The target was a bacterial carboxymuconolactone decarboxylase family protein.

Target sequence: MWERPGLSKRDRSLITVATLVALYRTNELPFHLACARENGISKDELAELFTHLAFYAGWPCAMTAVNIAMEVLAETE

Starting minibinder: MNFLKEEAKGRVVFARLLSRFVGRAISEENLRQVVAAAERALGKKLSESETDEIVDLGMNSSDSELRALGKKVEKILKKYYQ

This is the structural model for those sequences.
């Protein structure tokens, strides 16, 4: 897997999480939520992402995402 | 079932779970604004009693009750978002 100069690790993590949420790929989501935190994305920023996706992908997938995030990230910061 | 009511319930449950995720309190007024946003999105209004029921649900339900309700409402609404 290569680091390419066109997108930061942070931006790639946001895109990866957004894709997994919108496609209901819940098996992979816990790992990539943790990765997003490692790449500097705060819980507040993840909440904004889920809210954004509620408007563009529908809030049902965003609901699943926040449930998983609560379970995986409950003890972070 | 009334689609607006289910949409508003889903949005309220979502907002409540988000508030717990970030560790911030949510007020009754915040949840009323969430219901109003659903009304604007669908171009329809809930009755005052329907709004009160949904807001009370969001304020007074436990985490496990909110998760269960969210799954139920998600299932009902999923076919409209796909």
């Amino acid at each position: 897997m290569w680091e390419r100069p066109g997108l930061s690790k942070r931006d790639r993590s946001l895109i990866t999480v957004a894709t997994l949420v919108a496609l209901y790929r819940t098996n992979e989501l816990p790992f990539h939520l943790a990765c997003a935190r490692e790449n500097g994305i705060s819980k507040d920023e993840l909440a904004e992402l889920f809210t954004h996706l509620a408007f563009y992908a529908g809030w049902p997938c965003a609901m699943t995402a926040v449930n998983i995030a609560m379970e995986v990230l409950a003890e972070t910061e | 079932m009334n689609f607006l009511k289910e949409e508003a319930k889903g949005r309220v449950v979502f907002a409540r779970l988000l508030s717990r995720f970030v560790g911030r309190a949510i007020s009754e007024e915040n949840l009323r604004q969430v219901v109003a946003a659903a009304e604007r999105a669908l171009g329809k209004k809930l009755s005052e009693s329907e709004t009160d029921e949904i807001v009370d649900l969001g304020m007074n339900s436990s985490d496990s009750e909110l998760r269960a309700l969210g799954k139920k409402v998600e299932k009902i609404l999923k076919k409209y978002y796909q």

All structures and binding changes described here were computational predictions, not experimental observations.

Trial 1 made G70A/E74F/Y81F in the binder's helix 4. G70 had grazed target M63, E74 and Y81 had rested on target P60, and E74 had hydrogen-bonded to target T64. With these replacements, the predicted association seemed to deteriorate, and the starting design remained the reference. The variant could not be placed reliably on the target. Losing the glutamate's hydrogen bond may have contributed.

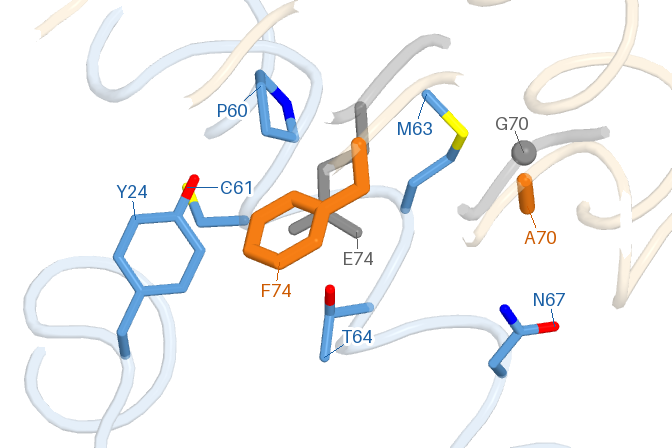
E74F and G70A near target P60, M63, T64 and N67, with old side chains gray, new ones orange and target residues blue. Dashes in these pictures mark polar contacts in a single prediction; the discussion ignores those that don't recur across predictions.

Trial 2 made R24K in a binder loop, where arginine had formed a salt bridge with target D44. This binder was a predicted hit comparable to the reference and was not kept. Lysine made the same bridge, suggesting that either positive side chain served.

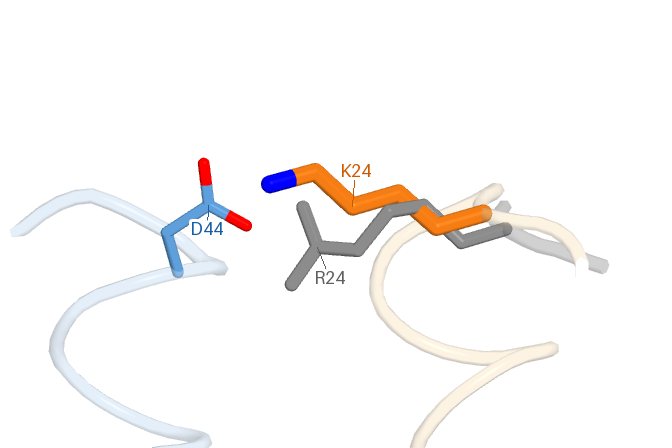
R24K beside target D44.

Trial 3 made F21L in helix 1, where the ring had touched target K43, L46, A69, M70 and L73. In a word, the prediction was neutral, and the reference stood. Leucine retained A69 and M70 while binder V22 picked up K43, so the ring appeared dispensable.

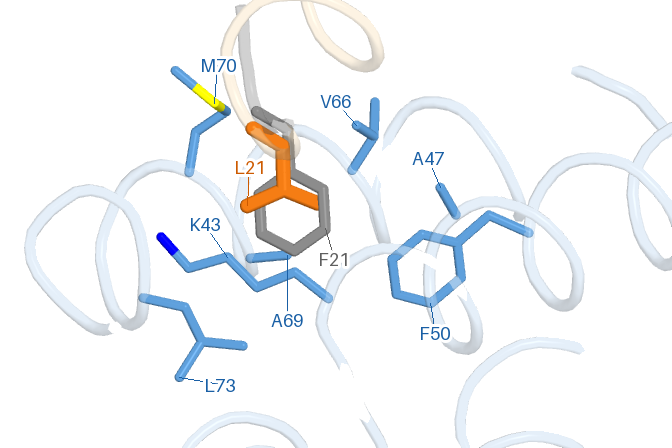
F21L among target K43, A69, M70 and L73.

Trial 4 made L4P/G10A/F21L. Binder L4 had lacked a steady target contact, G10 had brushed target M63, and F21 had covered the patch just described. With these replacements, the modelled association seemed to improve, and this design became the reference. L21 lay against target A69, M70 and L73, and binder V22 again reached target K43. Since F21L alone had been neutral, P4 or A10 probably mattered, although neither gained a contact. Alanine may have steadied the helix better than glycine.

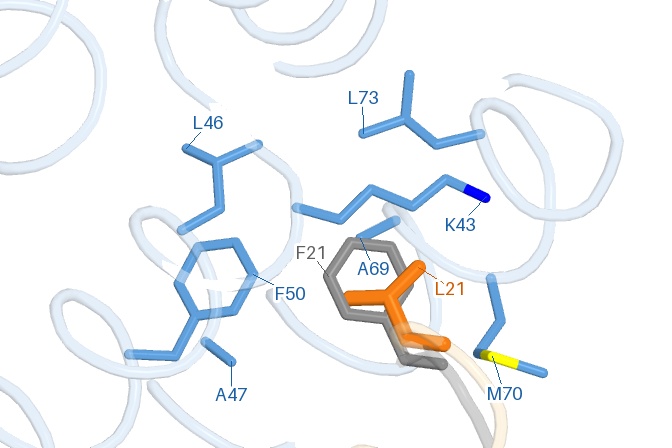
F21L with target K43, L46, A69, M70 and L73.

Trial 5 made R11A in helix 1, where arginine had leaned on target W59. The resulting binder was a weaker predicted hit than the reference and was dropped. Alanine still touched W59, while binder R67 lost its packing against target E71. A methyl group probably covered the broad indole ring less well than arginine's long side chain.

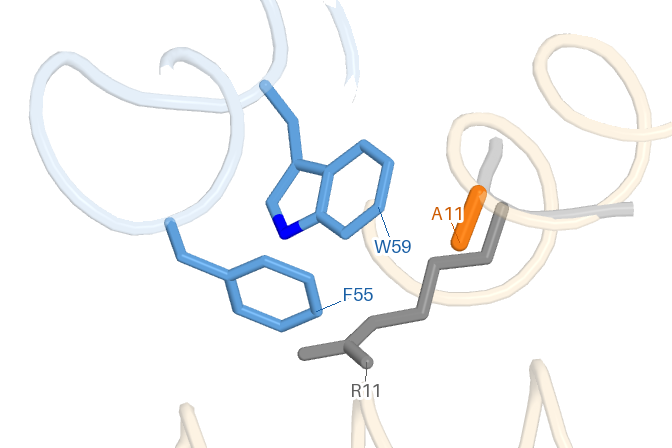
R11A beside target F55 and W59.

Trial 6 made L18M, at a helix 1 position that had contacted target A47 and V66. Summed up in a word, the computed outcome was neutral, so leucine stayed. Methionine held both contacts and also reached target F50; its greater flexibility may have offset that gain.

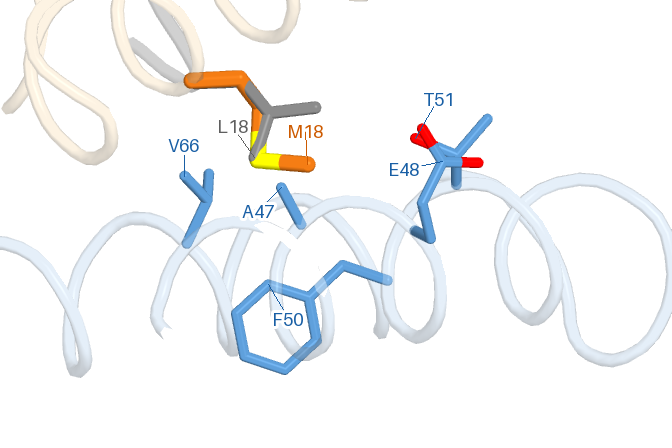
L18M near target A47, F50 and V66.

Trial 7 made F14Q/L17M in helix 1. F14 had nestled among target F50, T51, W59, A62, M63 and V66, and L17 had touched V66. With this pair, the predicted association seemed to deteriorate, leaving the reference unchanged. Q14 lost target F50, T51 and A62, while M17 added target N67. Putting a polar amide in a largely hydrophobic pocket was the likelier cost, though the replacements were not tested separately.

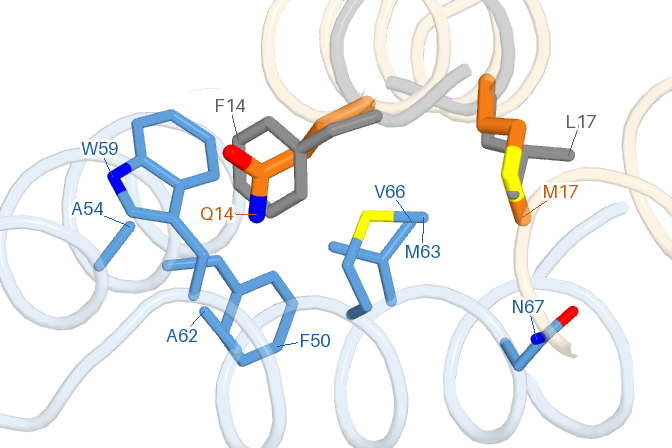
F14Q/L17M among target F50, W59, A62, M63, V66 and N67.

Trial 8 made E7L/R24K. E7, in helix 1, had both touched and hydrogen-bonded to target W59, and R24 had paired with target D44. This binder was a stronger predicted hit and became the reference. L7 lay against W59 without the hydrogen bond, and K24 preserved the salt bridge. Binder R11 also reached target F55, and binder K78 reached target P60. R24K alone had been neutral, which pointed toward E7L, perhaps because leucine suited the tryptophan's nonpolar surface.

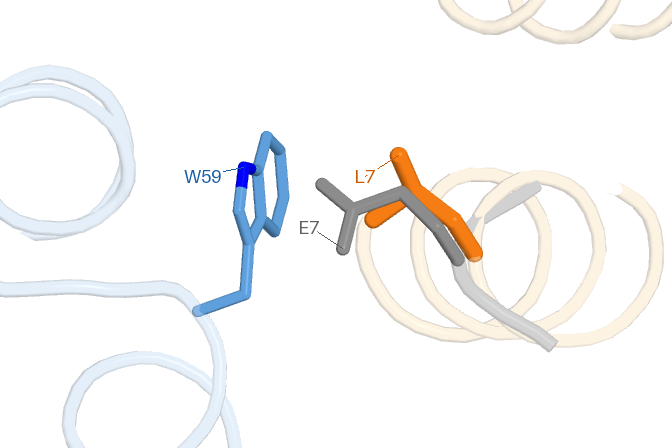
E7L beside target W59.

Trial 9 made V22E in helix 1, where valine had sat against target K43 and D44. In brief, the prediction was far worse, and valine stayed. Glutamate touched target D44 and A47, bringing its negative charge close to target D44 and E48. Repulsion probably outweighed the packing gained by binder L18 and L21.

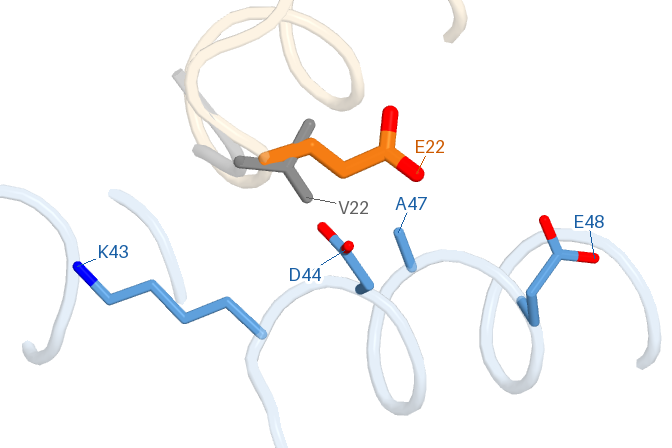
V22E near target K43, D44, A47 and E48.

Trial 10 made R20F in helix 1, where arginine had lain against target M70. With R20F, the computed association seemed to improve, giving a new reference. Phenylalanine kept the M70 contact, while binder E74 traded its hydrogen bond to target T64 for packing against target M63. An uncharged neighbour may have suited the methionine better.

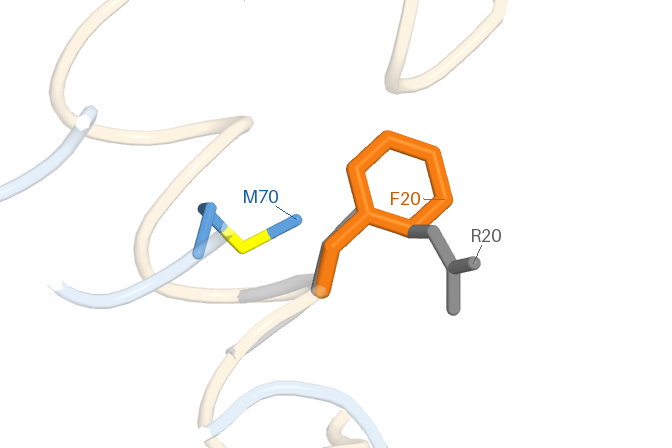
R20F beside target M70.

Trial 11 made P4E/A37S/T51A in binder helices 1, 2 and 3, at positions with no steady hold on the target. The variant was a weaker predicted hit than the reference and was set aside. The new residues made no lasting contacts either, and binder E74 regained its bond to target T64. The contacts did not explain the decline; an effect on the binder's own fold was possible.

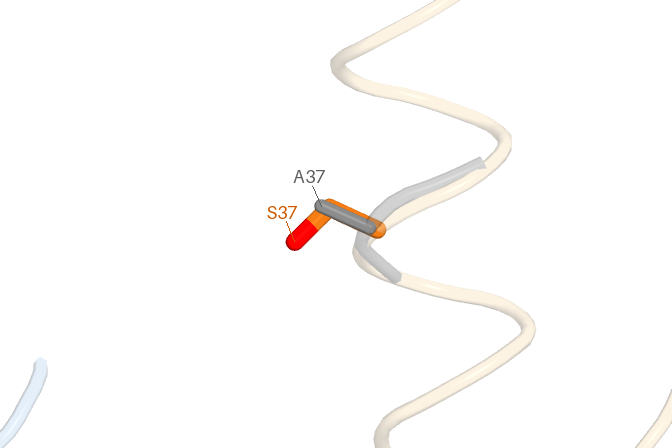
A37S, with no target residue close enough to be drawn.

Trial 12 made R11Q/E74L/K78I. R11 had touched target F55 and W59, E74 had hydrogen-bonded to target Y24 and contacted target P60 and M63, and K78 had rested on Y24. Put briefly, the modelled result was far worse, and the reference held. Q11 kept only W59, L74 retained its packing without the hydrogen bond, and I78 shifted to P60. Binder Y81 also lost target G58. Giving up Y24 and F55 plausibly hurt, but no single replacement could be blamed.

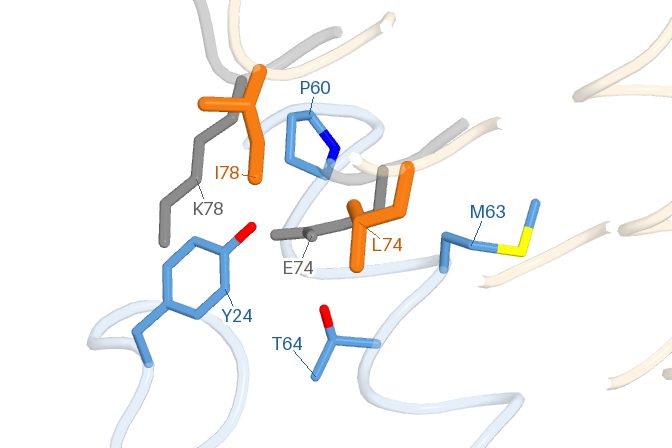
E74L and K78I near target Y24, P60, M63 and T64.

Trial 13 made F14V/R67K. F14 had filled the pocket around target F50, and R67, in helix 4, had touched target N67 and M70. With these replacements, the predicted association seemed to deteriorate sharply, and neither was kept. K67 preserved the arginine's contacts, whereas V14 reached only target W59 and M63. Valine was probably too short to fill the pocket, despite being hydrophobic.

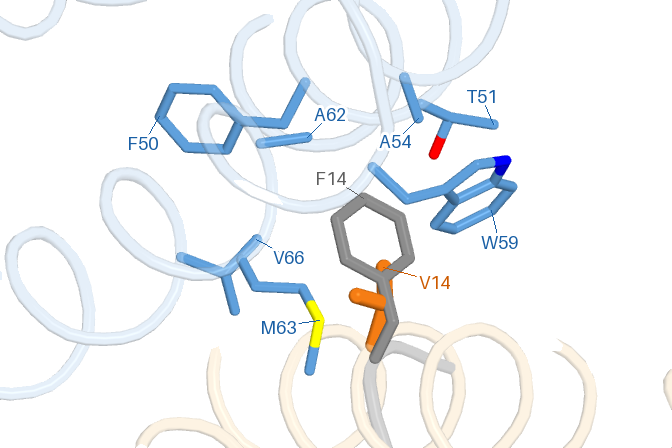
F14V among target F50, T51, W59, A62, M63 and V66.

Trial 14 made Y81M in helix 4, where tyrosine had covered target G58 and P60. This binder was a weaker predicted hit than the reference, so tyrosine remained. Methionine kept only P60, and binder E74 switched its hydrogen bond from target Y24 to T64. A flat ring may have fitted this surface better than a flexible chain.

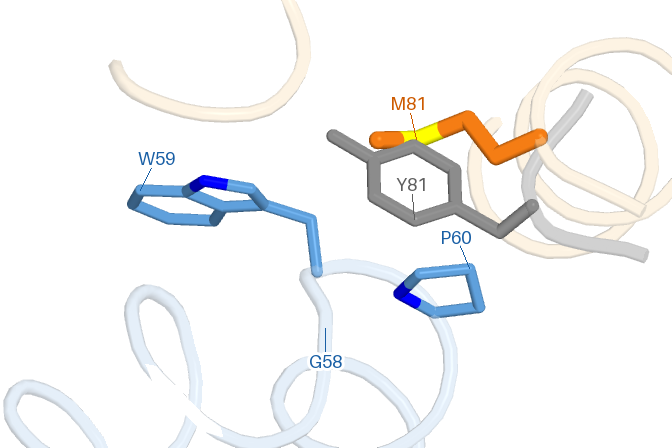
Y81M beside target G58, W59 and P60.

Trial 15 made F20Q, replacing the ring that had rested on target M70. In a word, the prediction was better, and this design became the reference. Glutamine still touched M70. In helix 4, the G70 backbone hydrogen-bonded to target N67, V73 met target M63, and E74 bonded to target T64. Binder L7, R11 and V13 lost target W59, F55 and M63, respectively. Position 20 evidently needed no ring: both uncharged residues outdid arginine, and glutamine may have let helix 4 settle closer.

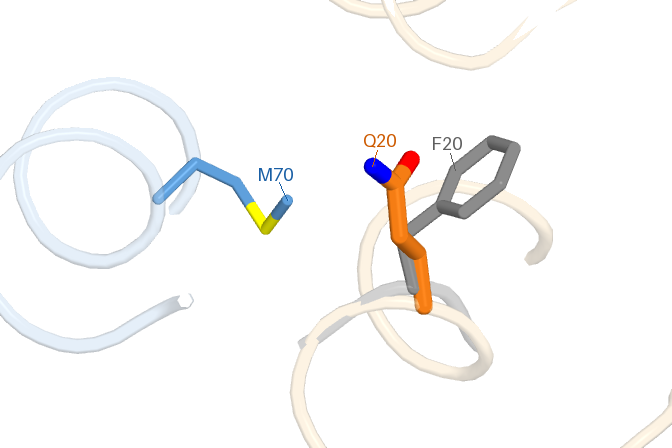
F20Q beside target M70.

Trial 16 made F14L/K71E. F14 had occupied its usual pocket, and binder K71, in helix 4, had formed a salt bridge with target E71. With this pair, the modelled association seemed to deteriorate greatly, and the reference stood. L14 lost target F50, T51 and A62, the new glutamate found no steady partner, and binder G70 lost its bond to target N67. Both an underfilled pocket and the broken salt bridge could have contributed.

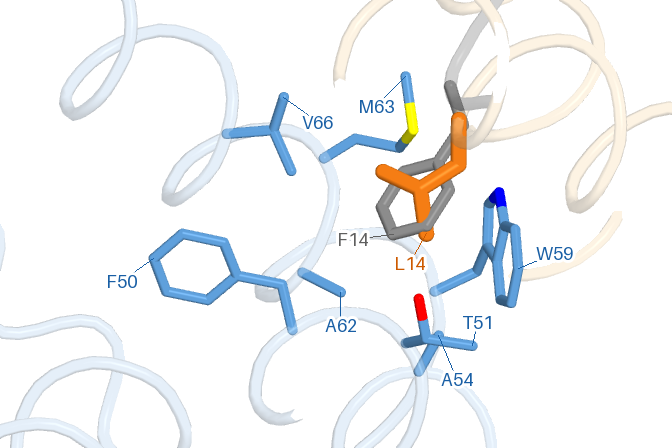
F14L among target F50, T51, W59, A62, M63 and V66.

The best design came from trial 15. It carried L4P/E7L/G10A/R20Q/F21L/R24K and was predicted to bind far better than the start.

Final sequence: MNFPKELAKARVVFARLLSQLVGKAISEENLRQVVAAAERALGKKLSESETDEIVDLGMNSSDSELRALGKKVEKILKKYYQ

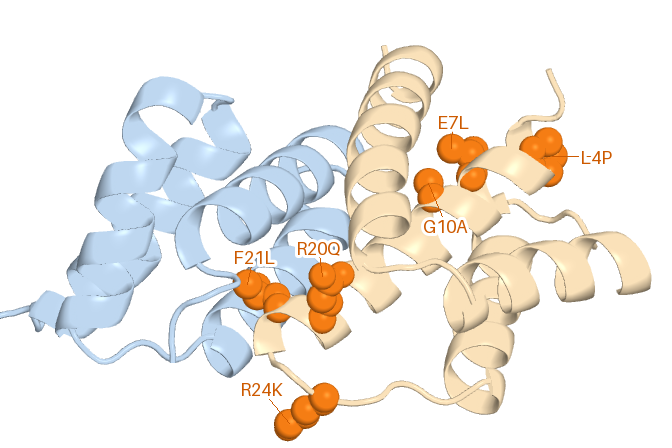
The final complex, with the target pale blue, the binder pale orange and side chains that differ from the start as orange spheres.

Overall, the predictions favored a hydrophobic face on binder helix 1, centred on F14 in the pocket lined by target F50, T51, W59, A62, M63 and V66. Leucines at binder positions 17, 18 and 21 extended that face across target A47, V66, A69, M70 and L73. Around it, they favored a long arginine at 11 against target W59, an uncharged residue at 20, preferably glutamine, and valine at 22. Binder P4, L7 and A10 came with improvements but had no steady contacts in the final model.

The favored design also placed positive residues at binder 24 and 71, opposite target D44 and E71. Its helix 4 offered E74 for hydrogen bonds to target T64 and N67, K78 against target Y24, nonpolar V73 and L77 against target M63, and tyrosine at 81 over target P60. The predictions argued against a negative charge at binder 22, alanine at 11 and methionine at 81. They also disfavored every variant that replaced F14 or made position 74 hydrophobic, though those changes always came with other replacements.